# Reshaping a nanobody against 2-iminobutanoate/2-iminopropanoate deaminase

The surface this nanobody covers on 2-iminobutanoate/2-iminopropanoate deaminase consists mostly of loops, where glycines and hydrophobic side chains lie among charged residues.

Target sequence: MNEAIKTEKAPKAVGAYSQAIKAGGYLYTSGQIPIDPKTGVFVEGGVEAQTKQVMENLKQVIQEAGLDFDDVIKTTIYILDMGDFAAVNKVYEQYFTKTLPARSCVGVASLPKGALVEIELVASYQNK

Starting nanobody: AVQLQASGGGFVQPGGSLRLSCAASGFTVSDNQTGWFRQAPGKEREFVSYINDDDGSTYYEDSVKGRFTISRDNSKNTVYLQMNSLRAEDTATYYCAALIPSREEKTVKRYWGQGTQVTVSS

Structure prediction before any mutation:
Amino acid sequence: MNEAIKTEKAPKAVGAYSQAIKAGGYLYTSGQIPIDPKTGVFVEGGVEAQTKQVMENLKQVIQEAGLDFDDVIKTTIYILDMGDFAAVNKVYEQYFTKTLPARSCVGVASLPKGALVEIELVASYQNK
Amino acid sequence: AVQLQASGGGFVQPGGSLRLSCAASGFTVSDNQTGWFRQAPGKEREFVSYINDDDGSTYYEDSVKGRFTISRDNSKNTVYLQMNSLRAEDTATYYCAALIPSREEKTVKRYWGQGTQVTVSS
């Protein structure tokens, strides 16, 4: 049976999903949008502020699962406007200090609640 | 133009109740995140409650959970804050706020109404 990860330090799952699932030696997260877990609403600001909140939300989820960003093996970045990629990357790259994860970045027609960015990741328990 | 008109403040004894109203124009409360903040004298403005635009789910600051209830009336484009079991520490100016995405500016902006005073005192 797969183990669901739940923390109040990241936006609550308010639908048919978990914040993350641990299975097969891996952790799979939901996509995170820039919701402040304390207020339940978006952070004010543009793509850099939104990316920061997204990465902080992911940080809380993976820490609850006993992992950190050095354990991340794959990220997927969904961007509303690909012209924002450099700004997203500027924030994103600050969270990785060792081997960088594989990464996909794709432009999409829309994101939930008008978000400018959404990120999901896969992390490994191999080195724990 | 986005406008938020807050009303319903007043003086009340501890344990009493008040209902705040926020009439919105220039956007639809059912399509955006609308809520309440408060500011006590000498303090930063703090989050009180939001109501979500999609399923109407609600969020509350910990100290008001169980005492305050946010709701909305889409036909009147209005959000309400029912405040029960009021305490002296609830004394503050209460502000209605909305978070509205701006496609043109590629950002999310928070818009504020004018405040309404709530005073809880014997």

Numbering runs sequentially along each chain rather than following an antibody scheme. All structures and binding effects here are computed, not measured. Each round tests one nanobody substitution against the reference, the best design so far.

## Round 1: T to Y at position 107

In the binder's CDR3 loop, T107 hydrogen-bonds to the backbone of target G45 and G46. With tyrosine, predicted affinity is about the same. The ring rests against those glycines, perhaps compensating for the lost bonds. T107 stays.

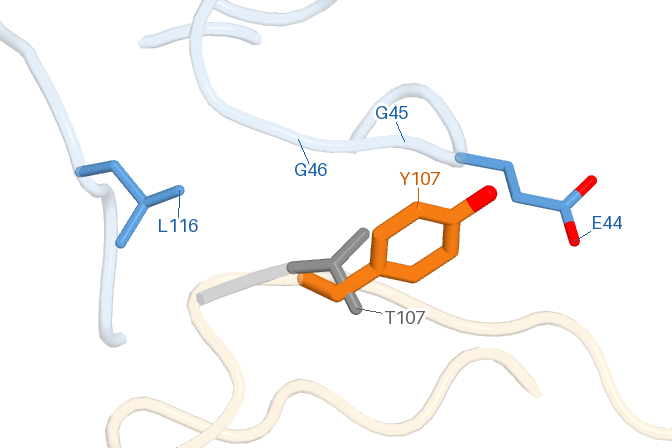
T to Y at position 107 near target G45 and G46, with the old side chain gray, the new one orange and target residues blue. In every panel, a dashed line is a polar contact in that particular model; the text goes by what most predictions agree on, which may be fewer bonds.

## Round 2: K to N at position 106

K106 in CDR3 forms salt bridges with target D81 and D84. Asparagine is computed to be unfavorable, so lysine remains. The new residue cannot be placed reliably, but losing a positive charge beside these aspartates is a plausible cost.

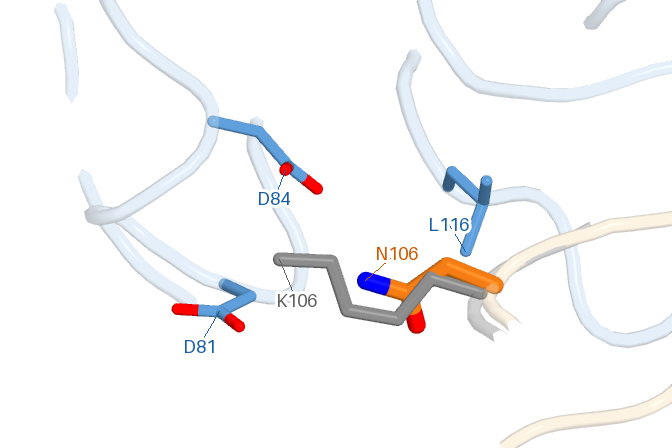
K to N at position 106, with target D81, D84 and L116.

## Round 3: L to P at position 99

The binder's L99, in CDR3, lies against target V41. Computed binding is essentially unchanged with proline, which is not adopted. The V41 contact survives, and gains and losses elsewhere in CDR3 may cancel out.

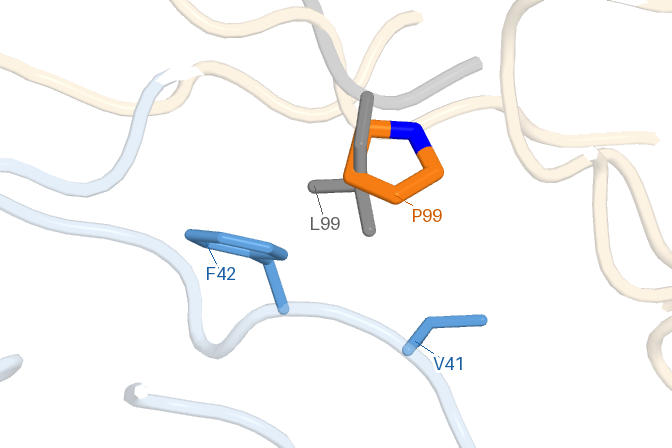
L to P at position 99, with target V41 and F42.

## Round 4: K to Y at position 109

K109 in CDR3 only grazes target E44. The tyrosine variant is predicted to bind more weakly and is dropped. Its geometry is uncertain, and the contacts do not explain the loss.

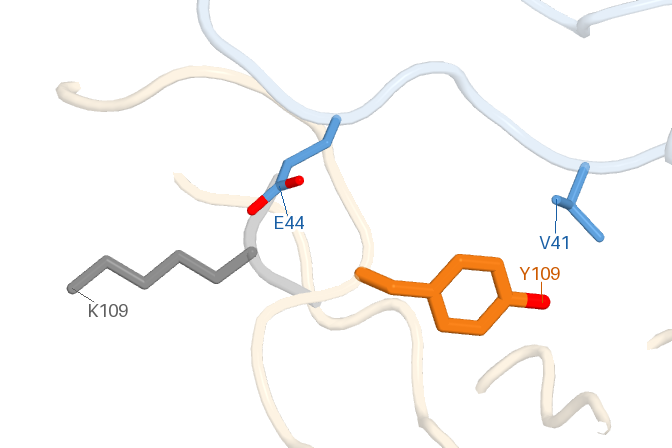
K to Y at position 109, overlaid on the reference pose near target V41 and E44.

## Round 5: Y to W at position 59

In CDR2, Y59 sits against target T39 and G40. Tryptophan leaves predicted affinity about level. The larger ring also reaches target K12, with no evident benefit, and the reference stands.

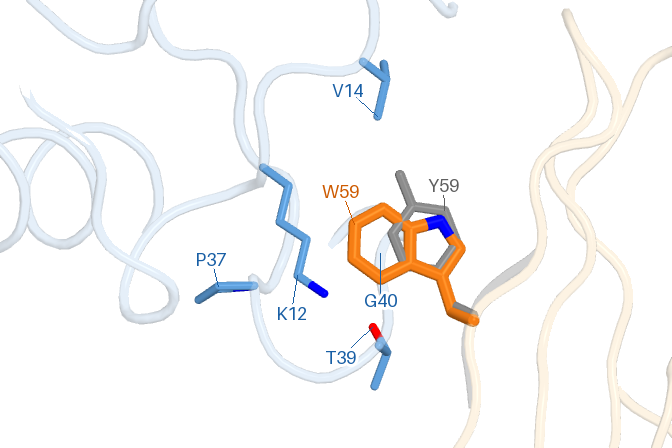
Y to W at position 59, with target K12, T39 and G40.

## Round 6: R to Y at position 110

R110 in CDR3 makes a salt bridge with target E44. Computed binding goes down with tyrosine, so arginine is kept. Losing the charge pairing may be responsible, although the model gives no dependable placement for the ring.

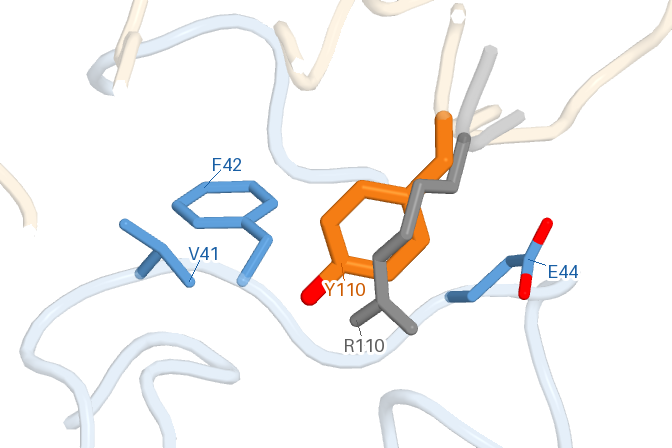
R to Y at position 110, with target V41, F42 and E44.

## Round 7: S to R at position 30

S30 in CDR1 has no consistent contact with the target. Arginine is computed to be neutral and is set aside. It finds no partner either, probably because it lies outside the interface.

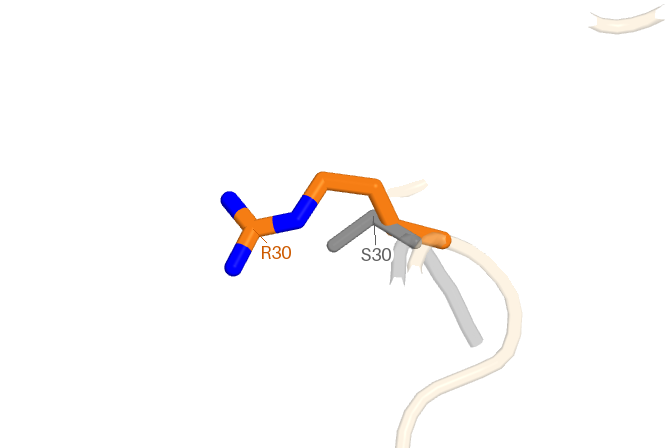
S to R at position 30, with no target residue near enough to draw.

## Round 8: Y to L at position 50

Y50 in CDR2 covers target T39 and V41. The leucine variant is predicted to bind about as tightly. Leucine touches target G40 and V41, and extra packing by binder F47, L99 and P101 may offset the missing ring. Y50 stays.

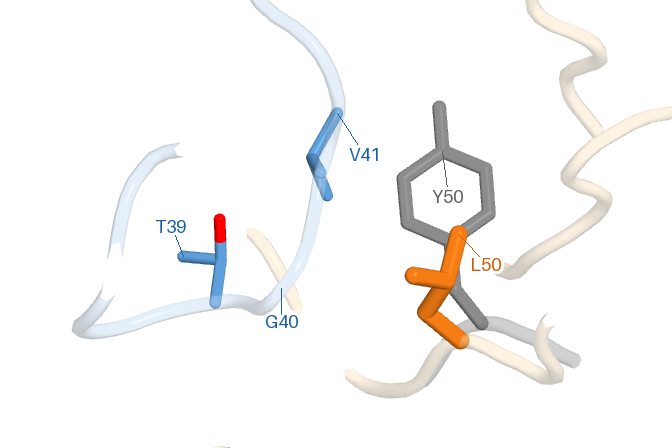
Y to L at position 50, with target T39, G40 and V41.

## Round 9: Y to T at position 59

The ring of binder Y59 leans on target T39 and G40. With threonine, predicted affinity is higher, and this variant becomes the reference. T59 touches target T39 and hydrogen-bonds to its backbone, suggesting that this loop edge suits a short polar side chain better than a broad ring.

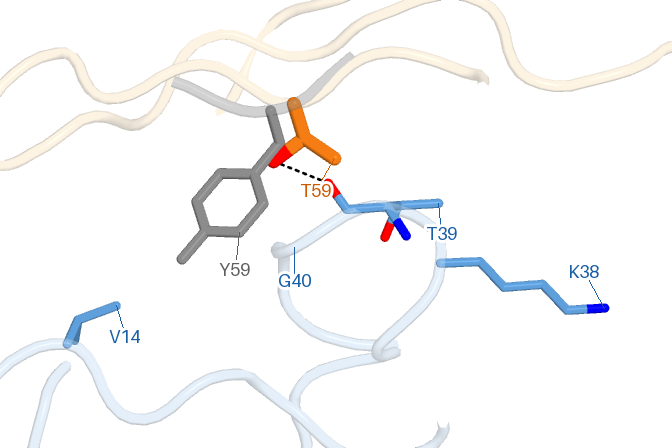
Y to T at position 59, with target K38, T39 and G40.

## Round 10: L to P at position 99

In the new reference, binder L99 contacts target V41 and E44. Proline is computed to be unfavorable here and is discarded. It retains only V41, and binder D54 loses its salt bridge to target K113. The contrast with round 3 suggests that a substitution's effect depends on the surrounding sequence.

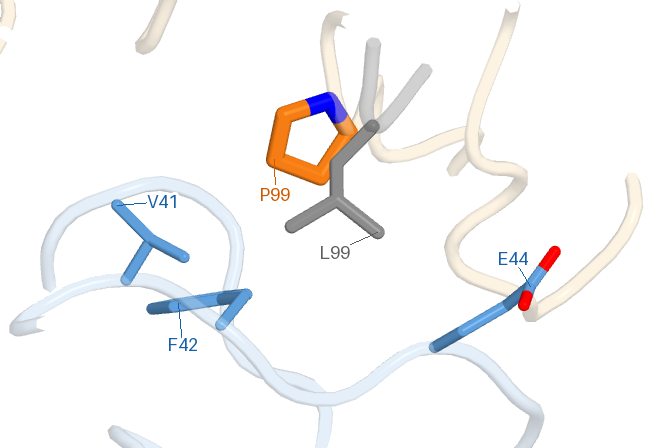
L to P at position 99, with target V41, F42 and E44.

## Round 11: V to L at position 108

V108 in CDR3 touches target E44 and bonds backbone to backbone with target G45. Predicted affinity is lower with leucine, so valine remains. Leucine keeps the bond but shifts onto target F42 and G114, while binder Y50 and L99 lose contact with target T39 and V41, respectively. The extra bulk may unsettle the fit.

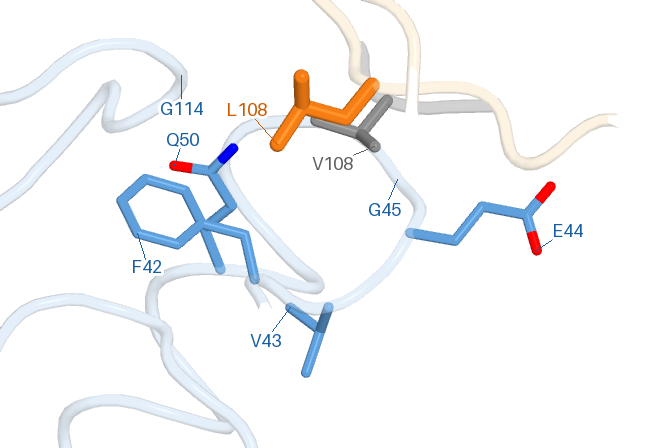
V to L at position 108, with target F42, E44, G45 and G114.

## Round 12: K to N at position 109

Binder K109 makes only glancing contact with target E44. Computed binding holds steady with asparagine, which is not carried forward. It has no stable target contact, and binder R110 loses a backbone hydrogen bond with E44. The charge at 109 therefore seems dispensable.

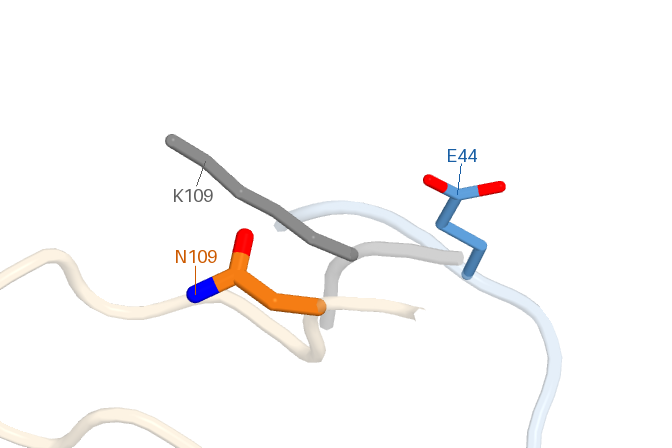
K to N at position 109, with target E44.

## Round 13: P to N at position 101

P101 in CDR3 makes no lasting target contact. The asparagine variant is predicted to bind more tightly and takes over as the reference. N101 hydrogen-bonds to the backbone of target K113 and G114, and binder K106 gains packing against target L116. The amide probably helps anchor this target loop, which proline's ring cannot do through hydrogen bonding.

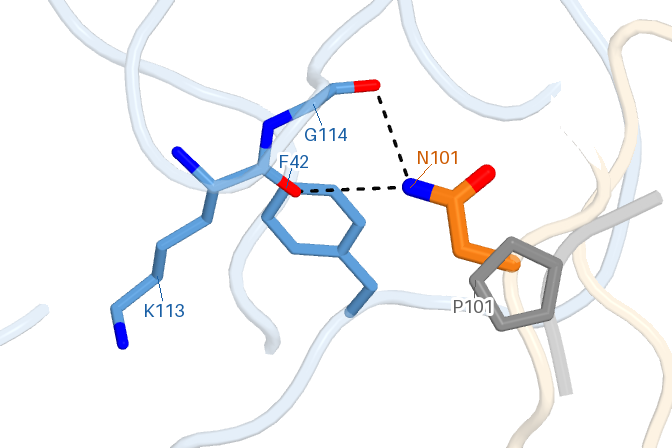
P to N at position 101, with target F42, K113 and G114.

## Round 14: R to Q at position 103

R103 in CDR3 brushes target G114. Glutamine makes little difference to predicted affinity, so arginine stays. Q103 hydrogen-bonds to the G114 backbone, binder R110 regains a salt bridge with target E44, and binder K65 moves away from the like-charged target K12. These apparently helpful changes leave the flat result unexplained.

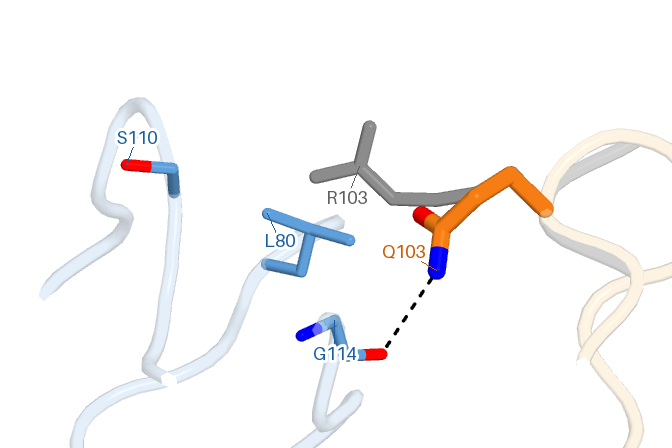
R to Q at position 103, with target L80, S110 and G114.

## Round 15: N to F at position 52

N52 in CDR2 hydrogen-bonds to the backbone of target G40. Computed binding goes down sharply with phenylalanine, which is rejected. The ring meets target V41 and K113, but binder Y50 and T59 both lose their hold on target T39. A large, rigid side chain may pry CDR2 away.

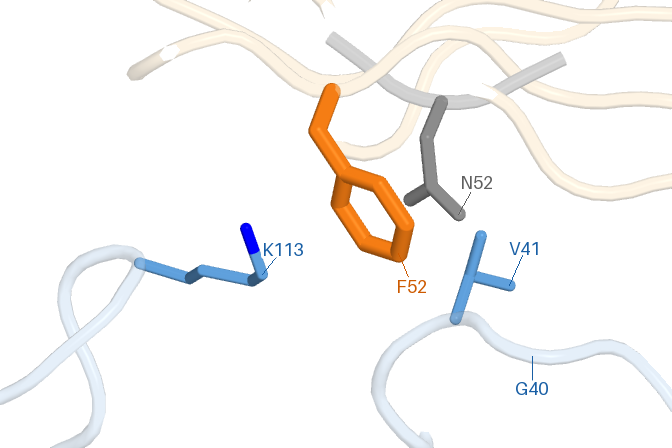
N to F at position 52, with target G40, V41 and K113.

## Round 16: N to L at position 52

Binder N52, bonded to the target's G40 backbone, now becomes leucine. The substitution is computed to be favorable and joins the reference. L52 only lightly touches target G40 and V41, while binder L99 gains contact with target F42. A medium-sized nonpolar residue may suit the space beside V41 without crowding it, though such faint contacts offer only a partial explanation.

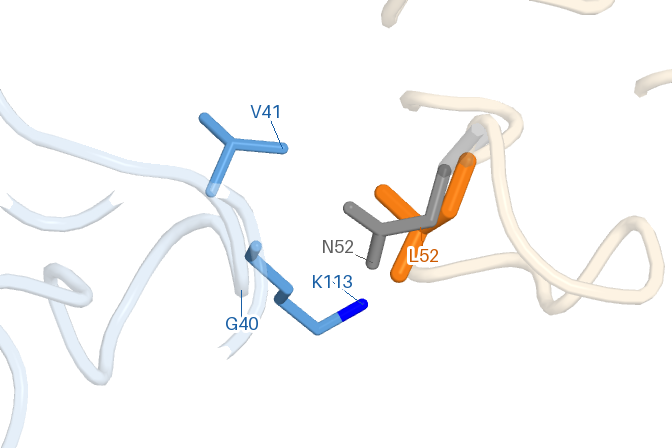
N to L at position 52, with target G40, V41 and K113.

## Round 17: T to I at position 59

Binder T59 rests on target T39 and hydrogen-bonds to its backbone. With isoleucine, predicted affinity is far lower, and threonine is retained. I59 touches target G40 instead. Both side chains branch at the beta carbon, so the missing hydroxyl is a likely cause, possibly along with the added bulk.

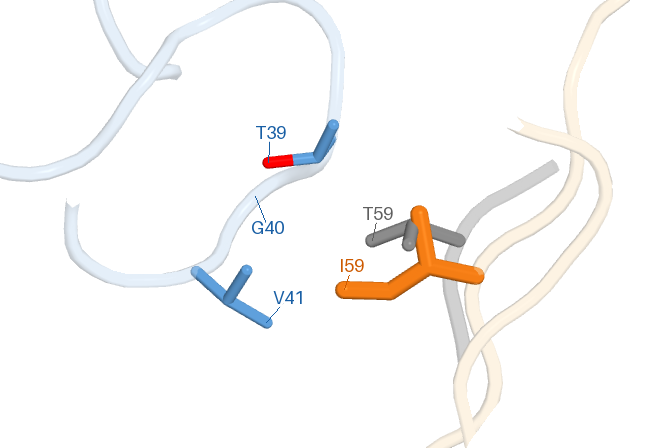
T to I at position 59, with target T39, G40 and V41.

## The final design and what the target favors

The best design combines Y to T at position 59, P to N at position 101 and N to L at position 52. It is predicted to bind far more tightly than the starting nanobody, with moderate confidence in the modelled interface.

Final nanobody: AVQLQASGGGFVQPGGSLRLSCAASGFTVSDNQTGWFRQAPGKEREFVSYILDDDGSTTYEDSVKGRFTISRDNSKNTVYLQMNSLRAEDTATYYCAALINSREEKTVKRYWGQGTQVTVSS

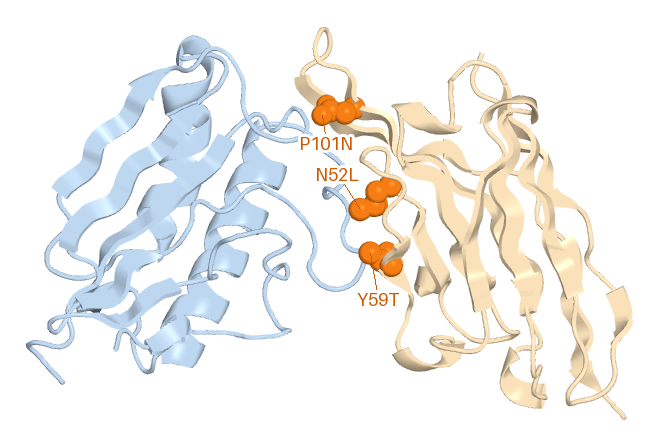
The final complex, with the target pale blue, the binder pale orange and the substituted side chains as orange spheres.

The predictions favor a binder that covers the target's hydrophobic side chains and hydrogen-bonds to the loop backbone around them. Binder Q33, Y50 and L99 cover target V41, while L99 and V108 meet target F42. Around this core, the models prefer a small hydroxyl-bearing residue at 59 for target T39 and an amide at 101 for target K113 and G114. Binder T107 and V108 bond to the backbone of target G45.

They also favor a medium aliphatic residue at 52, lysine at 106 facing target D81 and D84, and arginine at 110 beside target E44. Binder D54 pairs with target K113, though no substitution tests it directly.

The computed results argue against phenylalanine at 52, isoleucine at 59, leucine at 108, tyrosine at 109, proline at 99 alongside T59, and removing the charge at 106 or 110. An added contact does not by itself raise predicted affinity, so each substitution is best judged together with what its neighbors gain or lose.